# Shaping a minibinder to a metallo-beta-lactamase domain

A histidine from the fold's characteristic metal-binding motif marks the site studied here, on a metallo-beta-lactamase domain protein from Bacillota. Around it lie aromatic side chains, charged groups and exposed backbone. The binder is a helical protein of 74 residues.

Target sequence: MILSLPVTGVFTTNAYFYIDDVTVHGFLLDPGAEANTLLAVIRQKGFIIEKILLTHGHFDHMEAATEISDALSVPICMHEKGRDYAENPRWNLSEGCGLYIKLDDVNYLPDGSEIALEANQAFSLAMHHVPGHTTDSVFYYSAKDNVAFVGDSIFKTASV

Starting binder: QLPVRELAEIAIKLAEALKKKLSPKEQKELQKIIDKLKENPDDREKVKKYFKEVLEKFGKKNKILQNFIKFIEQ

Predicted starting complex, target first:
């Protein structure tokens, strides 16, 4: 199951829940704002979030990540090049918008990492590095569902 | 220094957010400036110039926009 939720801080961005319907375990992608709203959805739906996954290190895709990680005791993951953004409010642009957003406890992953559920190893995302927008930009691809999470959208890969 | 394209993205997002609060006539005027930002995402001086126009015409009371113009200059 994929649940898209618009969250609004300085900007409106999409957070995504990618949930295995069998185990109700899953991933939370790009919790950009509204930590309490996202936590309420997790509780109401009965989701068991195993990891928070970031597509890139701009603040409006990660602002709620620490609060949710602390509340659920789950790791935050991003591409290894994301350290420069996560640890630096100037680089993640939060400083430019009058904020100070910094992530200090991030699980940095190398290119091509596979992120699988502990509850179901067949439910996984492959992380693909696509530098351009930022140097740390990735998309997360599900072969099972033939979809890609690319930050502000989901692409269903057809036969093209 | 920060890549100009990342700065341009934020400038455009701030201008789009401001536009939603304006009258239809003002939205059309602001959209012309937004289009110029989109056409020049790699030119720091044009990004700064056009974002200043947004601030001066529509954003004088917006603290985030005021902070961002100073941030671009760093």
């Amino acid at each position: 199951m994929i649940l898209s939720l618009p969250v609004t801080g300085v900007f409106t961005t999409n957070a995504y829940f990618y949930i295995d319907d069998v185990t109700v375990h899953g991933f939370l992608l790009d919790p950009g704002a509204e930590a309490n709203t996202l936590l309420a959805v997790i509780r109401q739906k009965g989701f068991i979030i195993e990891k928070i996954l970031l597509t890139h290190g701009h603040f409006d895709h990660m602002e709620a990540a620490t609060e949710i990680s602390d509340a659920l005791s789950v790791p935050i993951c991003m591409h290894e090049k994301g350290r420069d953004y996560a640890e630096n409010p100037r680089w993640n642009l939060s400083e430019g918008c009058g904020l100070y957003i910094k992530l200090d406890d991030v699980n940095y992953l190398p290119d091509g990492s596979e992120i699988a559920l502990e509850a179901n190893q067949a439910f996984s995302l492959a992380m693909h590095h696509v530098p351009g927008h930022t140097t740390d930009s990735v998309f997360y691809y599900s072969a099972k569902d033939n979809v890609a999470f690319v930050g502000d959208s989901i692409f269903k890969t057809a036969s093209v | 220094q920060l890549p100009v394209r990342e700065l341009a993205e934020i400038a455009i997002k701030l201008a789009e957010a401001l536009k939603k609060k304006l009258s239809p006539k003002e939205q059309k005027e602001l959209q012309k400036i937004i289009d110029k930002l989109k056409e020049n995402p790699d030119d720091r001086e044009k990004v700064k110039k056009y974002f200043k126009e947004v601030l001066e015409k529509f954003g004088k009371k917006n603290k985030i926009l005021q902070n961002f113009i100073k941030f671009i200059e760093q």

All structures here are computed, as is every judgment that a change strengthens, weakens or maintains binding; none is measured. Each round alters the reference, meaning the best binder so far, and is compared with it. Changes always refer to binder residues.

## Round 1: Pro3Ile, Glu6Tyr, Lys13Tyr and Gln74Asp

Following these changes, the complex shows greatly impaired predicted binding. In the reference, Pro3 in the opening loop rests on target Trp91, and Gln74 at the tail hydrogen-bonds to target Arg90. On helix 1, Glu6 hydrogen-bonds to target His58 and Tyr85, while Lys13 forms a salt bridge with target Asp60.

Tyrosine carries neither charge and is much bulkier than glutamate. However, the variant has no reliable modelled placement, so the loss cannot be traced to one change.

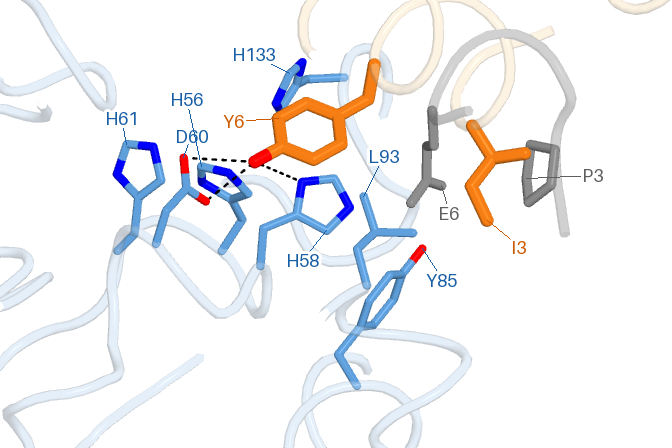
Glu6Tyr and Pro3Ile with target residues including His58, Asp60 and Tyr85, showing old side chains in gray, new ones in orange and the target in blue. Here and below, any dashes link polar atoms that lie close in one sampled model; some don't hold up in repeat predictions, and the text doesn't count them.

## Round 2: Gln1Leu and Glu6Arg

For this variant, the predicted strength of binding shrinks sharply, and its position on the target is uncertain. Gln1, at the binder's tip, only grazes target Trp91, so Glu6Arg is the likelier cause. It replaces a hydrogen-bond acceptor with a longer, positive donor, probably a poor partner for target His58 and Tyr85.

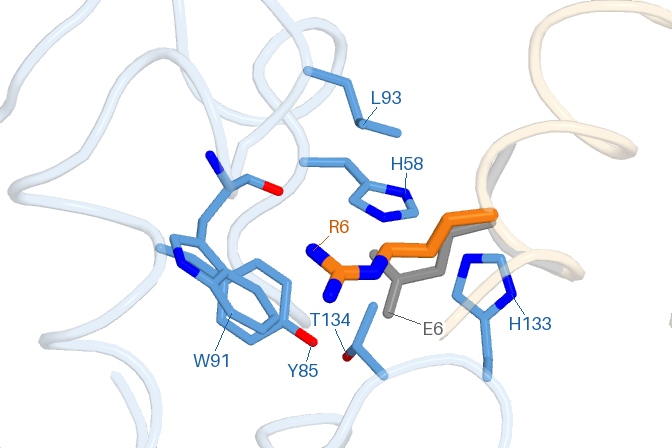
Glu6Arg, laid onto the earlier design's pose, with target His58, Tyr85 and Thr134.

## Round 3: Arg5His

Arg5His makes the binder bind the target better in the prediction. Arg5, on helix 1, has no lasting target contact. His5 hydrogen-bonds to the backbone of target Gly132 and His133 and leans against the latter residue.

A compact ring with polar nitrogens seems to suit this loop better than a long, flexible side chain. The variant becomes the reference.

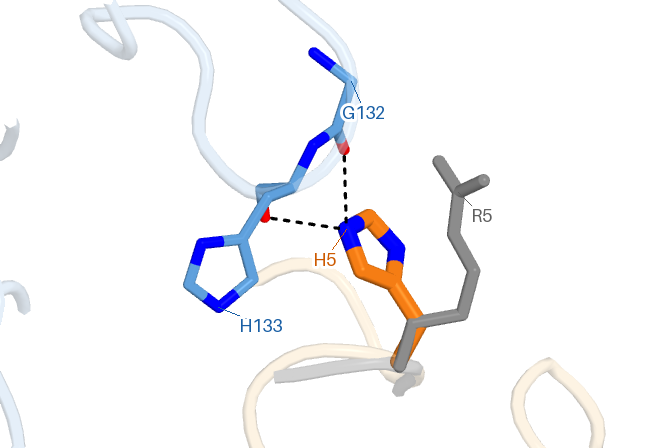
Arg5His with target Gly132 and His133.

## Round 4: Glu6Gln and Glu9Ile

Consider Glu6Gln with Glu9Ile, both on helix 1: together they are predicted to hurt binding severely. Gln6 keeps the hydrogen bonds to target His58 and Tyr85 and adds one to the backbone of target His133, but loses the close fit against target His58, Tyr85 and Thr134. Ile9 still touches target His133 but cannot hydrogen-bond to it as Glu9 does.

Both changes remove negative charge near histidines. Charge or snug fit may matter here in ways that hydrogen bonds alone do not capture.

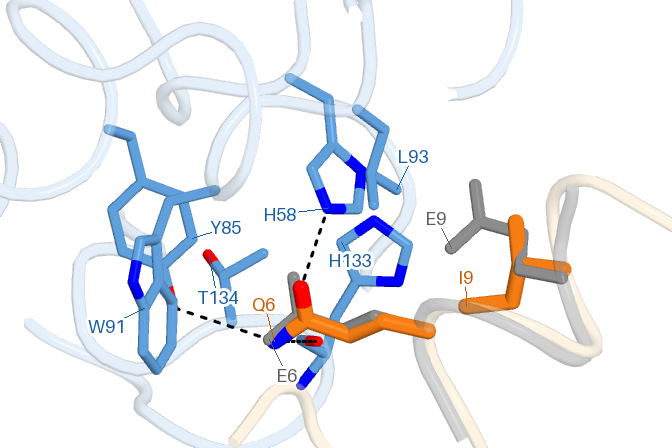
Glu6Gln and Glu9Ile with target His58, Tyr85, His133 and Thr134.

## Round 5: Pro3Glu and Gln74Asp

The computed verdict on this pair is reduced binding. Glu3 gives up the proline's contact with target Trp91, and Asp74 only brushes target Arg90, without the glutamine's hydrogen bond.

An acid beside an arginine looks attractive, but aspartate is shorter than glutamine and may not reach. Either end of the binder could account for the decline.

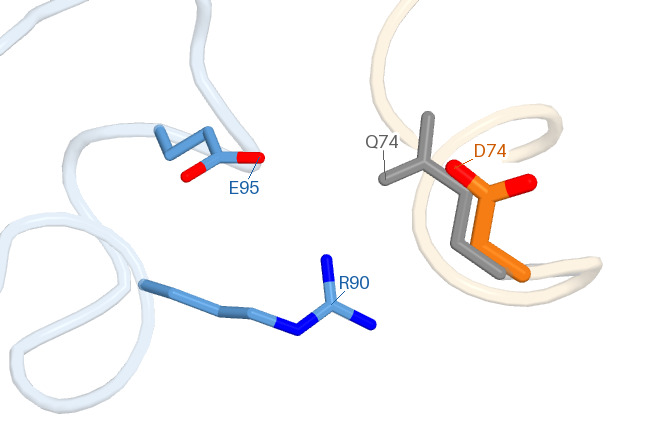
Gln74Asp with target Arg90 and Glu95.

## Round 6: Leu2Phe, Lys13Glu, Phe68Leu and Phe71Met

In the computational screen, this set is predicted to weaken binding greatly. In the reference, Leu2 in the opening loop nestles against target Arg90, Trp91 and Leu93. On helix 4, Phe68 covers target Gly96, and Phe71 spans target Arg90, Leu93, Glu95 and Gly96.

Flat rings fit well over the backbone that glycine exposes, and both are removed. Lys13Glu also sets like charge against target Asp60. These explanations remain conjectures because no dependable complex emerges.

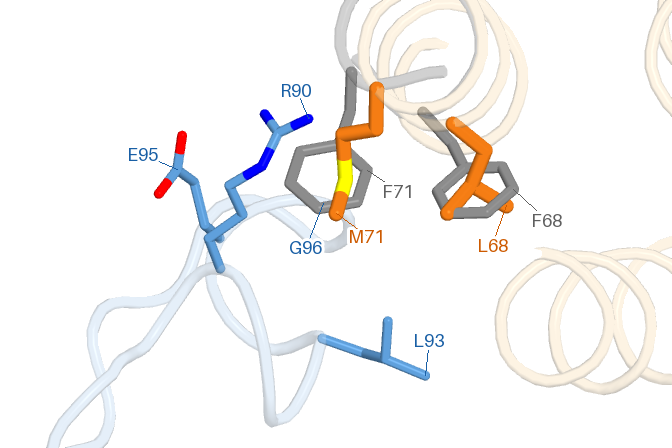
Phe71Met and Phe68Leu with target Arg90, Leu93, Glu95 and Gly96.

## Round 7: Leu65Ile

Following Leu65Ile, the complex shows essentially unchanged predicted binding. Neither side chain at this helix 4 position makes steady contact with the target, and the swap preserves size and hydrophobicity. The reference keeps Leu65.

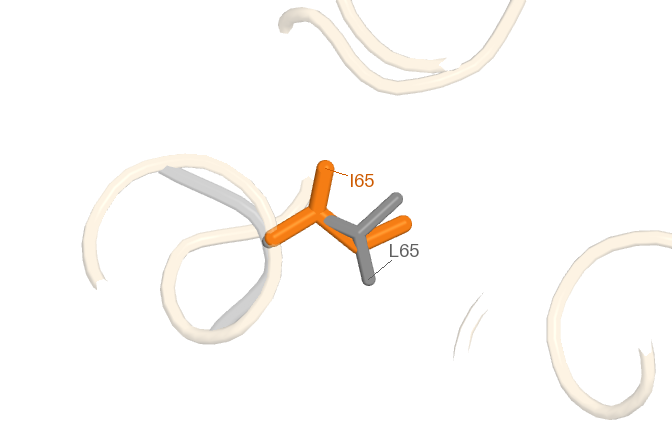
Leu65Ile, with no target residue near enough to be drawn.

## Round 8: His5Phe, Ile10Phe, Asn67Pro and Phe71Gln

For this variant, predicted binding falls steeply, and the binder finds no convincing orientation. Phe5 cannot form the side-chain hydrogen bonds of His5. Ile10Phe enlarges a helix 1 residue that meets target Phe11 and Leu93.

On helix 4, proline removes the amide with which Asn67 bonds to the backbone of target Glu95 and Gly96, and it may distort the helix. Gln71 replaces a broad aromatic surface with a polar one. So many disturbances leave each change's own effect unknown.

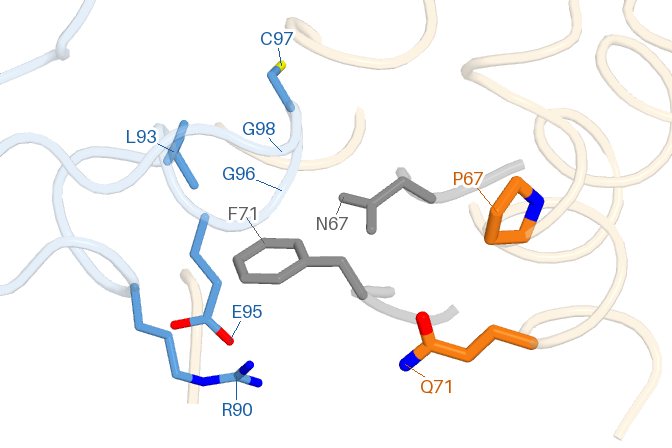
Phe71Gln and Asn67Pro, laid onto the earlier design's pose, with target Arg90, Leu93, Glu95 and Gly96.

## Round 9: Gln1Met and Glu6Gln

These changes are predicted to make the binder bind much worse, with no trustworthy docking geometry. Since Gln1 hardly meets the target, suspicion again falls on position 6. Glutamine has nearly the shape of glutamate, which suggests that the carboxylate itself matters beside target His58 and Tyr85, although Gln1Met may contribute.

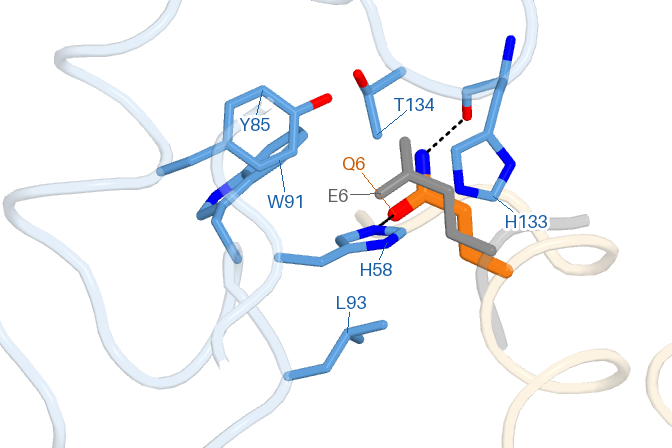
Glu6Gln with target His58, Tyr85 and Thr134.

## Round 10: Glu9Arg, Ile10Trp, Leu14Val and Gln74His

Taken together, these changes badly hurt predicted binding. Trp10 keeps contact with target Phe11 and Leu93 and extends to target Phe59 and Asp60. Val14, on helix 1, still meets target Phe11, and helix 4 gains contacts with target Val10 and Cys97.

The polar interactions suffer, however. Arg9 loses the hydrogen bond to target His133, His74 loses that to target Arg90, and the unchanged His5 loses its backbone bonds. Leu2 also parts from target Arg90. The bulkier residues may shift the binder, gaining surface contact at the expense of hydrogen bonds.

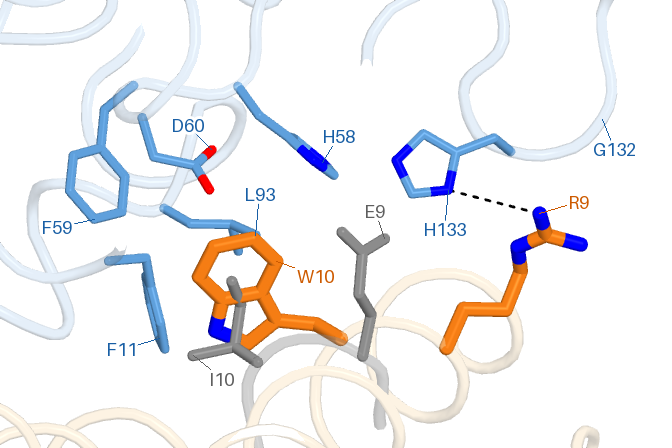
Ile10Trp and Glu9Arg with target Phe11, Phe59, Asp60, Leu93 and His133.

## Round 11: Glu6Lys, Leu14Trp, Ile64Trp and Gln74Asp

The predicted verdict on this group is greatly reduced binding. Lys6 reverses the charge facing target His58, and Asp74 again shortens the tail's side chain. Tryptophans may crowd the places where Leu14 meets target Phe11 and where Ile64, on helix 4, meets target Cys97. The modelled arrangement is too uncertain to test these ideas.

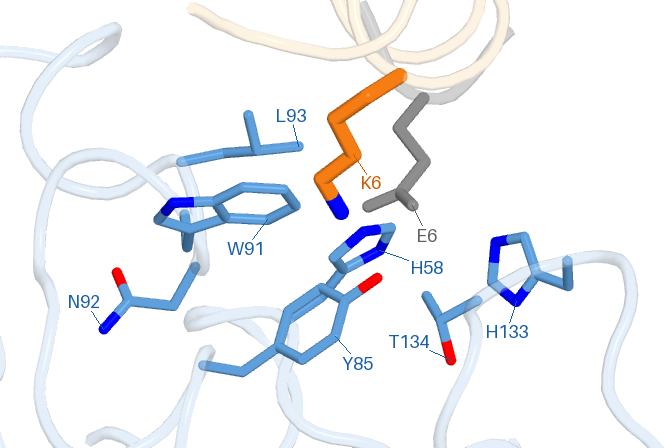
Glu6Lys, laid onto the earlier design's pose, with target His58, Tyr85 and Thr134.

## Round 12: Leu2Met

In the screen, Leu2Met is predicted to weaken binding. Met2 still lies against target Trp91 and Leu93 but no longer against target Arg90. Both side chains are hydrophobic, so shape is the probable difference: branched leucine appears to fill this corner better than slender, flexible methionine.

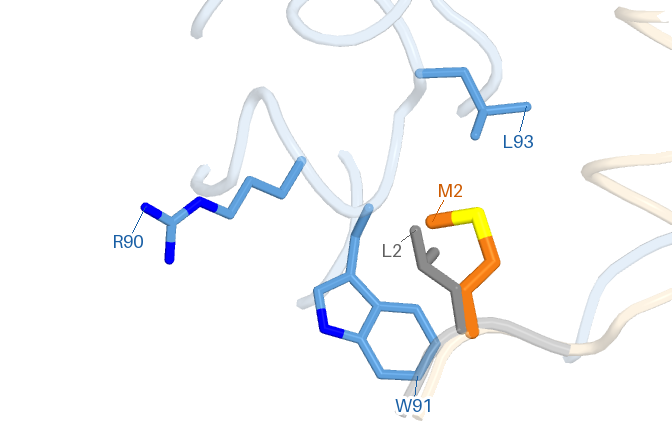
Leu2Met with target Arg90, Trp91 and Leu93.

## Round 13: Phe71Asn and Gln74Trp

Following these changes, predicted binding is heavily impaired, and the binder's placement becomes doubtful. Asparagine is too small and polar to reproduce the cover that Phe71 gives target Leu93 and Gly96. Tryptophan lacks the amide that Gln74 offers target Arg90. Either loss could loosen this end of the binder.

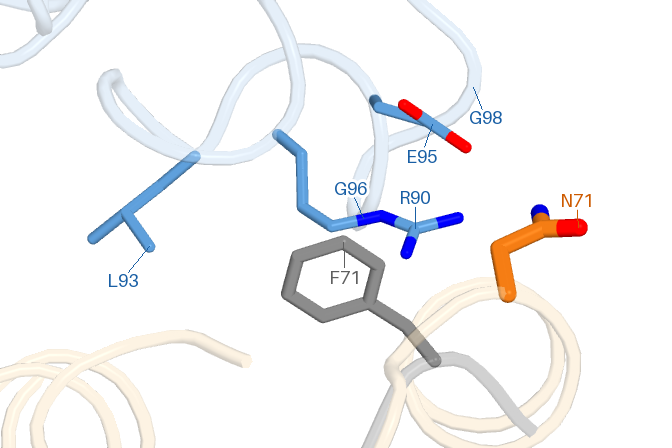
Phe71Asn with target Arg90, Leu93, Glu95 and Gly96.

## Round 14: Ala17Val, Leu30Val, Leu65Ile and Ile69Val

For this variant, the predicted strength of binding grows. Val17, on helix 1, reaches target Phe11, with which the smaller alanine has no steady contact. Position 30 on helix 2 and positions 65 and 69 on helix 4 stay clear of the target.

The added hydrophobic contact may help, as may adjustments within the binder. Leu65Ile was neutral alone, and the others are not tested separately. All four pass into the new reference.

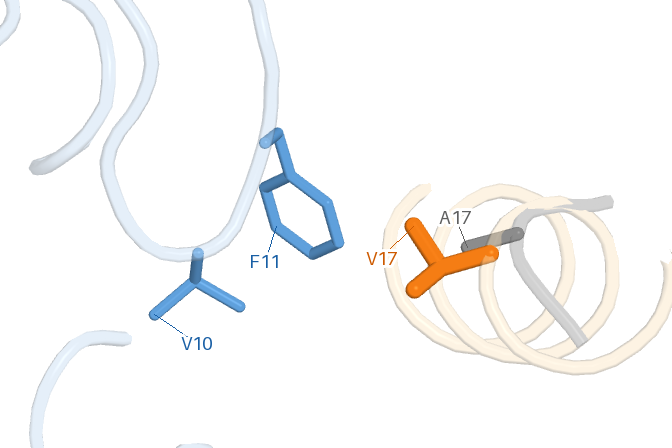
Ala17Val with target Val10 and Phe11.

## Round 15: Ile10Phe and Ala15Ser

This pair on helix 1 is predicted to make the binder bind better. Phe10 retains the contacts with target Phe11 and Leu93 and also reaches target His58, Phe59 and Cys97. Ile64 gains contact with target Val10, while Ser15 does not engage the target.

The ring probably fills an aromatic, largely nonpolar hollow, although a contribution from Ser15 cannot be excluded. Ile10Phe also appeared in round 8, where its companions may have masked a benefit. Both changes enter the reference.

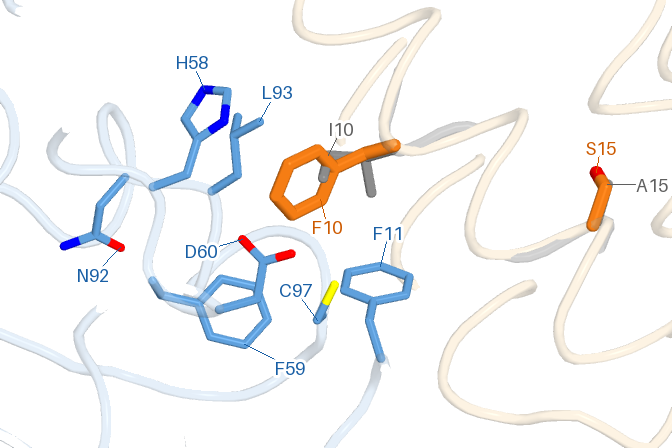
Ile10Phe and Ala15Ser with target Phe11, His58, Phe59, Leu93 and Cys97.

## Round 16: Glu9Asp

Glu9Asp on its own is predicted to hurt binding severely. Aspartate keeps the charge but is one methylene shorter, and it scarcely reaches target His133, losing the hydrogen bond. Leu2 also loses contact with target Arg90, and Phe10 with target His58, although Val17 settles against target Phe11. Reach evidently matters at position 9, so the reference keeps glutamate.

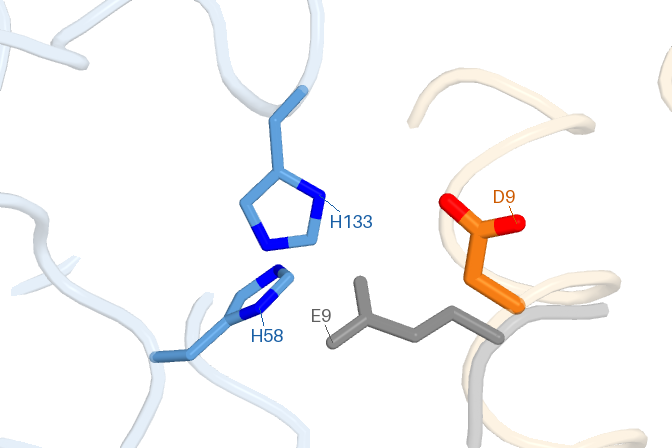
Glu9Asp with target His58 and His133.

## The resulting design

The best design is the reference from round 15, carrying Arg5His, Ile10Phe, Ala15Ser, Ala17Val, Leu30Val, Leu65Ile and Ile69Val. It is predicted to bind far better than the starting binder, with a confidently modelled interface. The contact between Val17 and target Phe11 is not steady in this model, so the contacts only partly explain round 14.

Final binder: QLPVHELAEFAIKLSEVLKKKLSPKEQKEVQKIIDKLKENPDDREKVKKYFKEVLEKFGKKNKIIQNFVKFIEQ

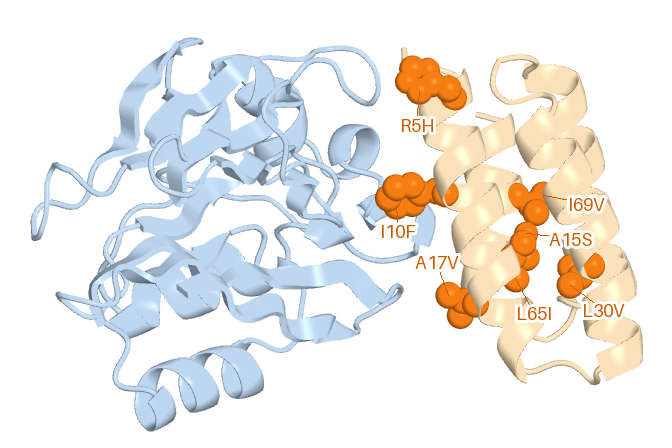
The whole final complex, with the target in pale blue, the binder in pale orange and side chains that differ from the start as orange spheres.

## What the target wants

On helix 1, the predictions favor polar residues of suitable reach: His5 at the backbone of target Gly132 and His133, Glu6 between target His58 and Tyr85, and Glu9 at target His133. Every variant replacing either glutamate fares much worse, though Glu6 is never changed alone. Further along, they favor Phe10 in the hollow by target Phe59 and Leu93, Leu14 against target Phe11, and a positive Lys13 opposite target Asp60.

On helix 4, the favored design places hydrophobic Ile64 by target Val10 and Cys97, the Asn67 amide at the backbone of target Glu95 and Gly96, and aromatic Phe68 and Phe71 over target Gly96. Leu2 and Pro3 rest on target Trp91, and Gln74 bonds to target Arg90. Apart from Leu2, support for these residues comes from contacts and grouped changes.

The predictions argue against shortening Glu9 or replacing Leu2 with methionine. More tentatively, they disfavor removing or reversing the helix 1 charges, losing the helix 4 rings, and adding bulk that costs hydrogen bonds.